The target is a DUF3221 domain-containing protein from Paenibacillus.

Target sequence: MSKIMMWLFVLLAWIAGPPSPDRAAEERWDVKEGYVVAKEDGRVLAVRDKVPDRHTPLNRILEEAMPNAIWLTVSPADYHAVEIRDHIGISIPNGAINQSYPAQAAADVKKLNSP

Starting nanobody, numbered sequentially along the chain: QVQLQESGGGLVQPGGSLRLSCAASGFTFSDYWMYWVRQAPEKGLEWVSTIFDSGSKAYYKDSVKGRFTVSRDNAKNTLYLQMNSLKPEDAAQYYCAKPPSPIPFGVNLGGGGFYRGQGTQVTVSS

This is the structural model for those sequences.
Amino acid sequence: MSKIMMWLFVLLAWIAGPPSPDRAAEERWDVKEGYVVAKEDGRVLAVRDKVPDRHTPLNRILEEAMPNAIWLTVSPADYHAVEIRDHIGISIPNGAINQSYPAQAAADVKKLNSP
Amino acid sequence: QVQLQESGGGLVQPGGSLRLSCAASGFTFSDYWMYWVRQAPEKGLEWVSTIFDSGSKAYYKDSVKGRFTVSRDNAKNTLYLQMNSLKPEDAAQYYCAKPPSPIPFGVNLGGGGFYRGQGTQVTVSS
């Protein structure tokens, strides 16, 4: 379990809810990079943090990733260029994200170097 | 045949409360994440809340967080939305929505595959 520094931004930690003032500085996911956990019909599902156990079921991945999961609608070229478990770069035009869980956006994606 | 029936809407003053219900049938309710969405006169469908299949966790649109609570009773095939501290901006037709598959997809809420009921109207006026 990573330690929050001096207690900044606590509420990223484990429970959804409005952050206290001391936790307001916790890093939110900027959705510029992520890890592919599913693909479906021109869409790529990404989460912020790498999922170390490749056998983790998708519903558990999404429960643990909350709120940091997003469906990305991508071009056919981008769709075929990325695979499940890839580290990807993400570009969302105008930052236009539909808030839901998982979130939704149109995006361009590209595979980044594997770890 | 999938059926969703929302109820519990009404007219309340700002700061008031309402409890919405959604009766579900025609599918294995406990296998699906469920959603509340709403449609205001000047807007398209808007996501309000997602609740996991077991009811163990839920996630909310920022503007309703802390005021709304989604819950479910899988033994009764019923989804609930408790709405407190209602504001004029919350006025809308509210729908419960079933995704097209048990895997939670953030699919287009107005697109094919999502089921919703007739909705129930929430009106907030002073």

All structures and binding outcomes here are computational predictions, and none has been measured.

## Design 1

In the binder's CDR3, Val107 hydrogen-bonds through its backbone to target Gln104, which Asn108 only grazes. What happens with V107T and N108T?

Computed binding is essentially unchanged, and the starting nanobody remains the baseline. Thr107 keeps the backbone bond and Thr108 adds a hydrogen bond to target Gln104, perhaps gaining little over bonding to water.

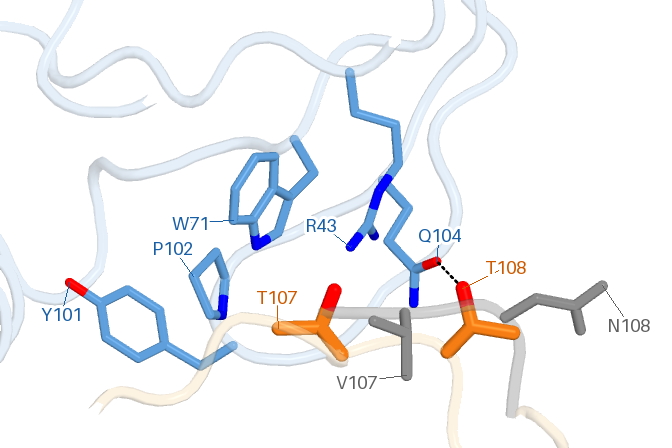
V107T and N108T near target Arg43, Trp71 and Gln104, with old side chains gray, new ones orange and target residues blue. Only one of the repeated predictions is pictured each time, with dashes for its possible hydrogen bonds; the text counts only contacts that most of the models share.

## Design 2

Binder Phe105 rests against target Glu40 and Trp71, while Val107 makes its backbone bond to target Gln104. How do F105P and V107I fare?

The pair is predicted to improve binding and enters the baseline. Pro105 meets Asn59 and Leu62 on the target's helix, and its backbone hydrogen-bonds to target Trp71. Binder Pro104 moves from target Leu62 to Glu40 and Trp71, while binder Ile107 and Leu109 make backbone bonds to target Gln104. Consecutive prolines may stiffen the loop in a useful shape, though neither mutation is tested alone.

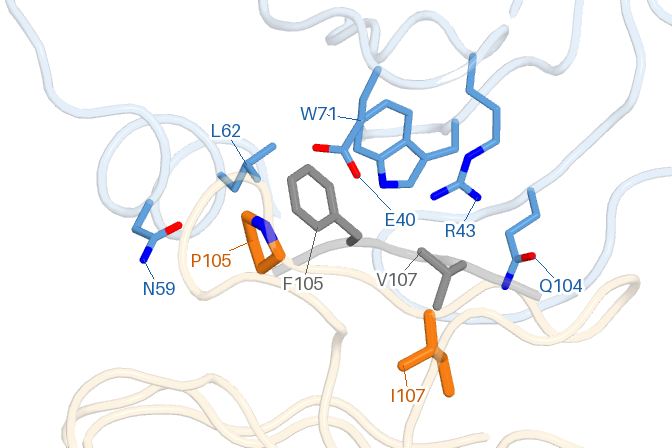
F105P and V107I among target Glu40, Asn59, Leu62, Trp71 and Gln104.

## Design 3

In CDR2, Thr50 hydrogen-bonds to the backbone of target Tyr101, and Phe52 lies against target Glu63, Met66 and Tyr101. What do T50I and F52L do?

Computed binding goes down sharply, and both are dropped. The binder cannot be placed reliably, so its new contacts are unknown. Losing the hydroxyl, reshaping position 52, or both could be responsible.

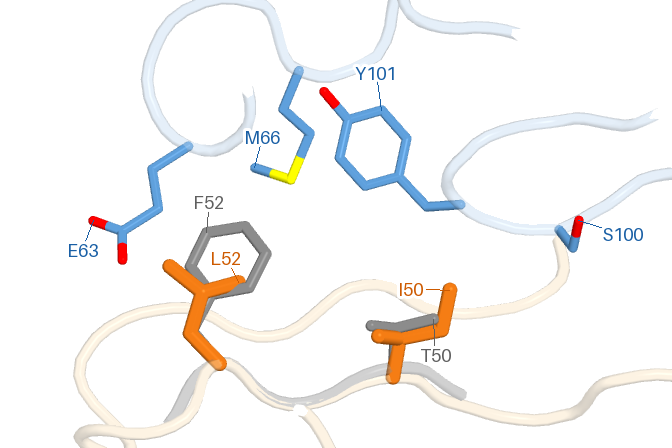
T50I and F52L laid onto the earlier pose, beside target Glu63, Met66 and Tyr101.

## Design 4

Tyr35 in CDR1 also hydrogen-bonds to the backbone of target Tyr101. How does Y35M compare with the baseline?

It scores below the baseline, so Tyr35 stays. Met35 finds no stable contact, the binder shifts, and its Pro104 leaves target Glu40. Methionine has no hydroxyl to offer the target's backbone, which suggests that this bond helps position the binder.

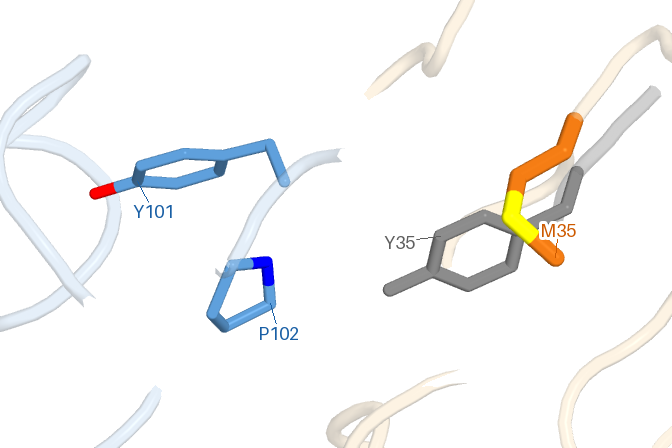
Y35M beside target Tyr101 and Pro102.

## Design 5

Binder Asp53 sits in CDR2 near another negative charge, target Glu63. What is the effect of D53P?

The mutation is predicted to be harmless but brings no clear gain, and it is not kept. Pro53 brushes target Asn59, to which binder Trp33 gains a hydrogen bond. Removing the repulsion apparently counts for little in this setting.

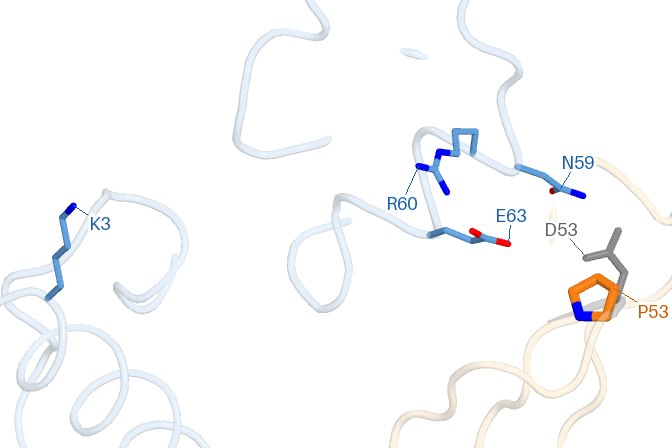
D53P near target Asn59, Arg60 and Glu63.

## Design 6

Binder Ala58 grazes target Met66, while the backbones of binder Pro102 and Leu109 bond to target Asn59 and Gln104, respectively. What follows from A58W, P102S and L109Q?

Together they are predicted to impair binding and are discarded. The backbone bonds disappear, and Trp58, Ser102 and Gln109 only skim the target. Binder Lys57 gains contacts and Pro104 gains a backbone bond, but Pro104 and Pro105 lose packing. A disturbed CDR3 is a plausible cause, though no single mutation can be blamed.

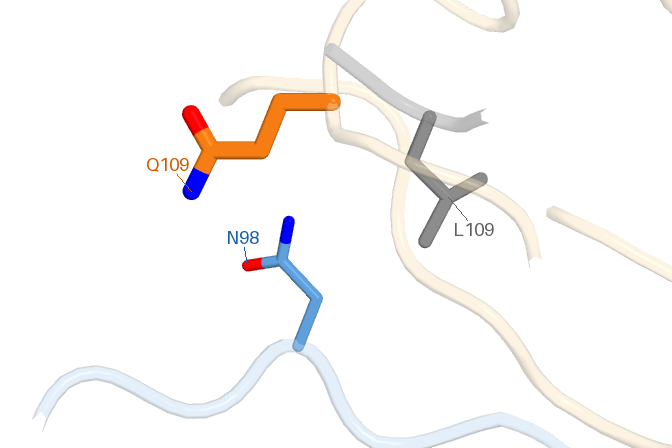
L109Q near target Asn98, with the old binder laid onto the new pose.

## Design 7

Binder Phe52 touches the target's acidic Glu63 as well as its Met66 and Tyr101. What does F52K do?

This design scores far below the baseline and is set aside. No reliable bound arrangement emerges. Although lysine could in principle pair with the glutamate, its charge may be costly to bury beside the methionine and tyrosine.

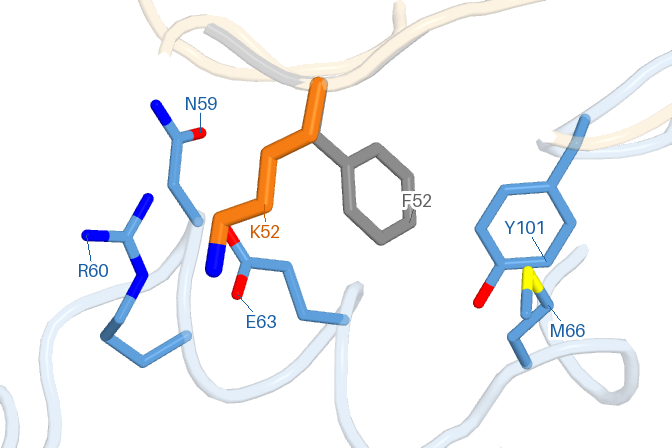
F52K laid onto the earlier pose, near target Glu63, Met66 and Tyr101.

## Design 8

Trp33 in CDR1 presses against target Leu62 and Tyr101, and binder Thr50 bonds to that tyrosine's backbone. How do W33H and T50L fare?

Computed binding goes down, and the baseline stands. His33 hydrogen-bonds to target Asn59, and Leu50 lies against target Tyr101. The binder shifts, gaining CDR2 bonds to target Glu63 but losing its own Tyr35 bond and Pro104 packing. The new contacts seem not to repay those losses.

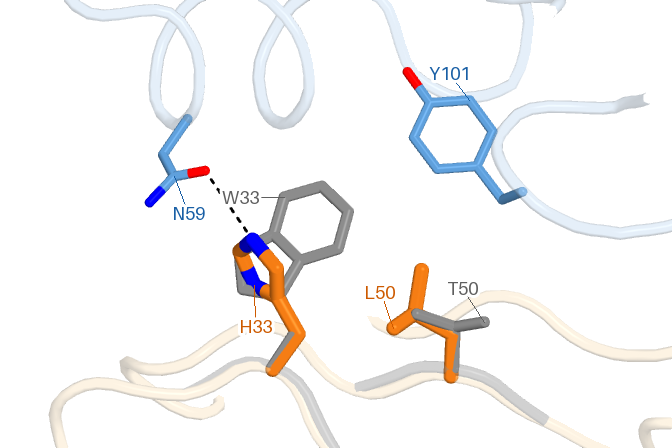
W33H and T50L near target Asn59 and Tyr101, with the old binder laid onto the new pose.

## Design 9

The ring of binder Phe52 spans target Glu63, Met66 and Tyr101. What happens with F52N?

The mutation is predicted to be helpful and joins the baseline. Asn52 hydrogen-bonds to target Glu63, binder Trp33 and Lys57 settle against that glutamate, and Lys57 also reaches target Met66. A small, neutral amide probably satisfies the acid while leaving its neighbours room to close in.

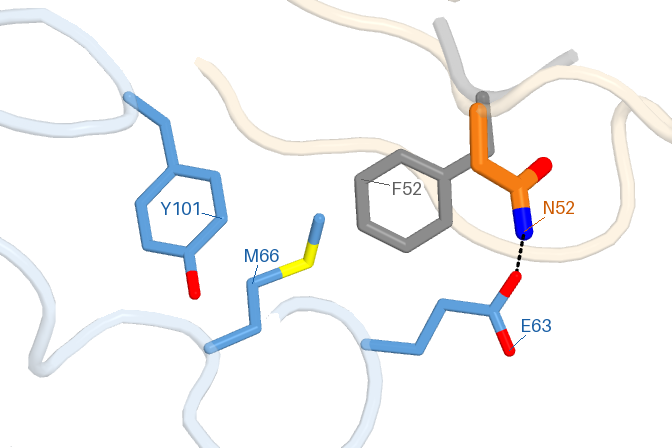
F52N beside target Glu63, Met66 and Tyr101.

## Design 10

Binder Tyr59 covers target Met66, Pro67 and Tyr101. In CDR3, Ile103 touches target Leu58, and Gly106 scarcely reaches target Trp71 and Pro102. What comes of Y59L, I103T and G106S?

Computed binding goes up, and all three are carried forward. Leu59 retains target Pro67 and Tyr101, Thr103 meets target Asn59, and Ser106 rests on target Trp71. Some contacts lapse, including binder Pro102's backbone bond. Small polar side chains may fit this stretch of CDR3 better, but the credit cannot be divided.

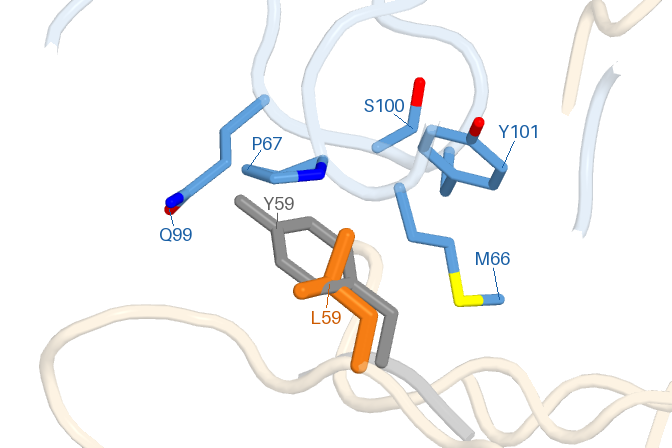
Y59L beside target Met66, Pro67 and Tyr101.

## Design 11

Binder Trp33 now spans target Asn59, Leu62, Glu63, Met66 and Tyr101. In CDR3, Ser106 lies on target Trp71 and Asn108 grazes target Gln104. How do W33I, S106W and N108Y compare?

They score far below the baseline and are dropped. Ile33 no longer covers target Asn59 or Leu62, and the new aromatic rings make only glancing contact. Binder Asn52 and Lys57 lose their hydrogen bonds to target Glu63. The design appears to remove bulk where it is useful and add it where it finds little to hold.

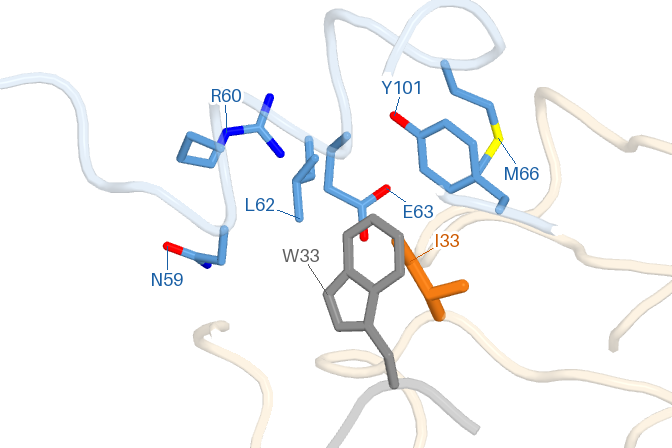
W33I among target Asn59, Leu62, Glu63, Met66 and Tyr101.

## Design 12

The target patch under binder Trp33 includes the negatively charged Glu63. What does W33R do?

It is predicted to be harmful, so Trp33 stays. Arg33 forms a salt bridge with target Glu63 but gives up target Asn59 and Met66, and binder Asn52 and Lys57 again lose their bonds to the glutamate. The charge pair seems worth less than the broad ring and the network around it.

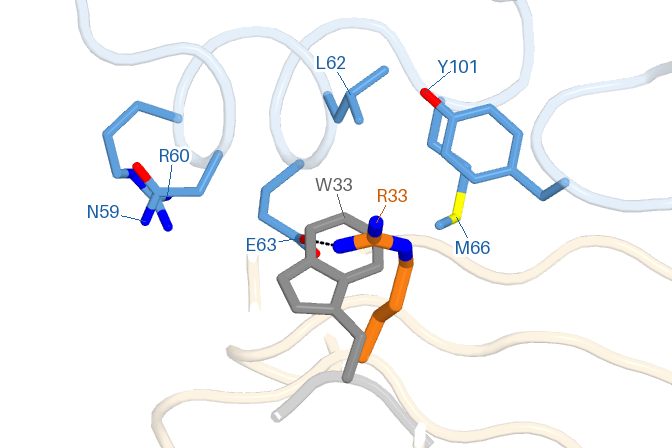
W33R among target Asn59, Leu62, Glu63, Met66 and Tyr101.

## Design 13

Binder Asn52 hydrogen-bonds to target Glu63, and binder Pro105 currently leans on target Glu40. What follows from N52K and P105W?

Computed binding goes down steeply, and neither is kept. Lys52 forms a salt bridge with target Glu63, and Trp105 meets target Trp71. However, binder Trp33 loses target Asn59 and Leu62, and binder Asp53 loses a salt bridge with target Arg60. Either larger side chain might pry the binder away from the helix.

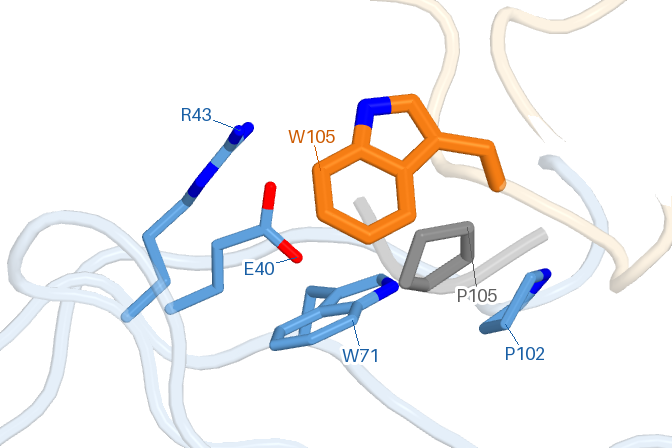
P105W near target Glu40, Arg43 and Trp71, with the old binder laid onto the new pose.

## Design 14

Binder Asp53 pairs with target Arg60 while lying near Glu63. Binder Leu59 contacts target Pro67 and Tyr101, and binder Leu109 skims target Ser100 and Gln104. What happens with D53P, L59Y and L109G?

The combination is predicted to impair binding severely and is rejected. Tyr59 regains target Met66, Pro53 and Gly109 make little contact, and binder Trp33 gains a hydrogen bond to target Asn59. These contacts do not explain the drop, although glycine might loosen CDR3.

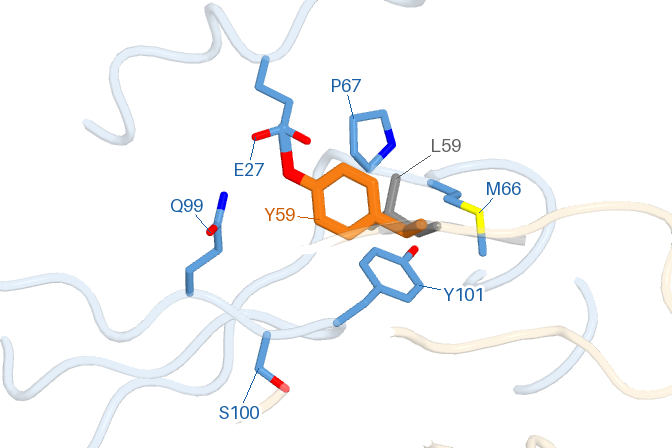
L59Y beside target Met66, Pro67 and Tyr101.

## Design 15

Binder Asp53 still faces both attraction to target Arg60 and repulsion from target Glu63. How does D53P alone fare on this baseline?

It scores above the baseline and is adopted. Pro53 hardly touches the target, but binder Trp33 bonds to target Asn59, and binder Tyr35 and Thr50 close against target Tyr101. The salt bridge is lost, as is binder Asp62's bonding to target Gln99.

Proline may favor a CDR2 shape that pays off only with the mutations adopted since design 5. The result also points to L59Y, L109G or their combination with proline as the trouble in design 14.

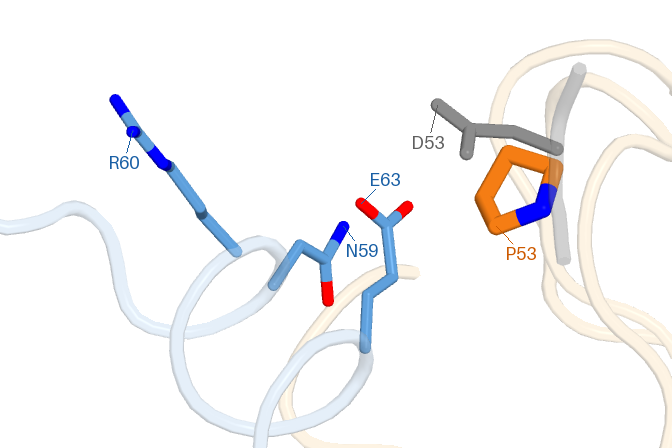
D53P near target Asn59, Arg60 and Glu63.

## Design 16

Lys57 in CDR2 bonds to the backbone of target Glu63 and lies along that residue and Met66. What is the effect of K57R?

Computed binding holds about level, and Lys57 is retained. Arg57 preserves the bond and the contact with target Met66, suggesting that either long, positive side chain can serve.

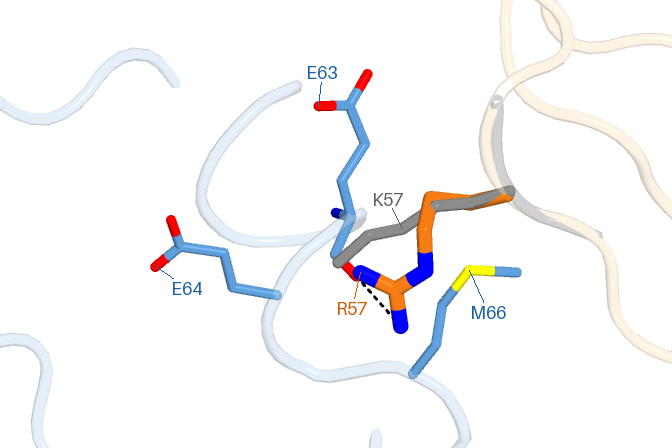
K57R beside target Glu63, Glu64 and Met66.

## Design 17

Binder Asn52 sits against target Glu63 and hydrogen-bonds to it. What does N52H do?

It is predicted to be very harmful, so Asn52 stays. His52 keeps those interactions, and binder Asp62 regains a bond to target Gln99. Yet binder Tyr35 and Pro104 lose packing against target Tyr101 and Trp71, respectively, and binder Thr103 loses a bond to target Asn59. Since phenylalanine is tolerated in earlier baselines, size alone is an unlikely explanation. The geometry histidine needs for its bond may misalign the other loops.

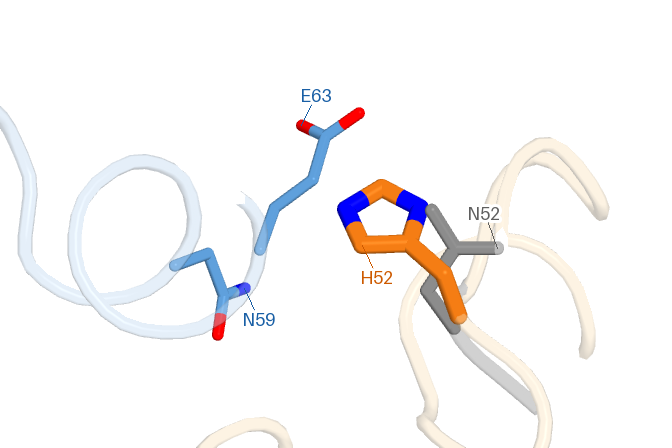
N52H beside target Asn59 and Glu63.

## What the predictions favor

Design 15 is the best overall, with a confidently modelled interface and computed binding far above the start. It carries F52N, D53P, Y59L, I103T, F105P, G106S and V107I.

Its sequence: QVQLQESGGGLVQPGGSLRLSCAASGFTFSDYWMYWVRQAPEKGLEWVSTINPSGSKALYKDSVKGRFTVSRDNAKNTLYLQMNSLKPEDAAQYYCAKPPSPTPPSINLGGGGFYRGQGTQVTVSS

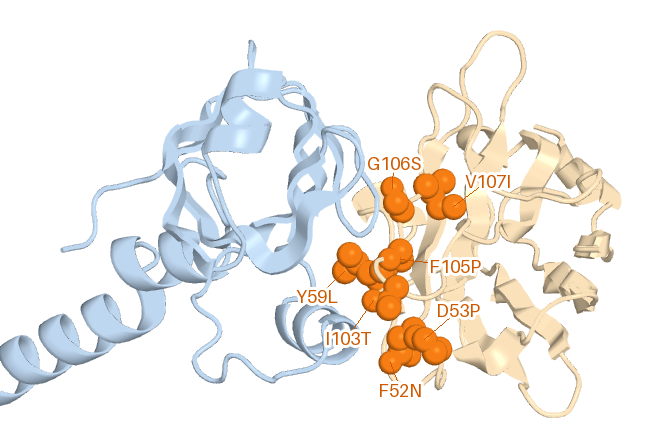
The whole final complex, with the target pale blue, the binder pale orange and side chains that differ from the start as orange spheres.

The predictions favor a binder that holds the target's helix, around Asn59 to Glu63, together with its Tyr101 loop. On the binder, this means a broad aromatic Trp33 bridging the two, Tyr35 bonding to the loop's backbone, and a compact, neutral Asn52 bonding to the glutamate. Binder Trp47, Thr50 and Leu59 add packing against the loop. Lysine or arginine suits position 57, while the benefit of Pro53 depends on the surrounding sequence.

In CDR3, the favored arrangement sets Pro104 and Pro105 against the target's hydrophobic Leu45, Leu58, Leu62 and Trp71. Small polar Thr103 and Ser106 flank the prolines and bond to target Asn59 and Arg43, and the backbone at binder position 107 bonds to target Gln104. These CDR3 preferences come from grouped mutations, so each is less certain individually.

The predictions argue against replacing binder Trp33 or Tyr35 and against lysine or histidine at position 52. More tentatively, they discourage adding bulky rings to CDR3 or replacing binder Thr50 or Leu109. A new salt bridge to target Glu63 is not expected to help if it costs the packing and hydrogen bonds around it.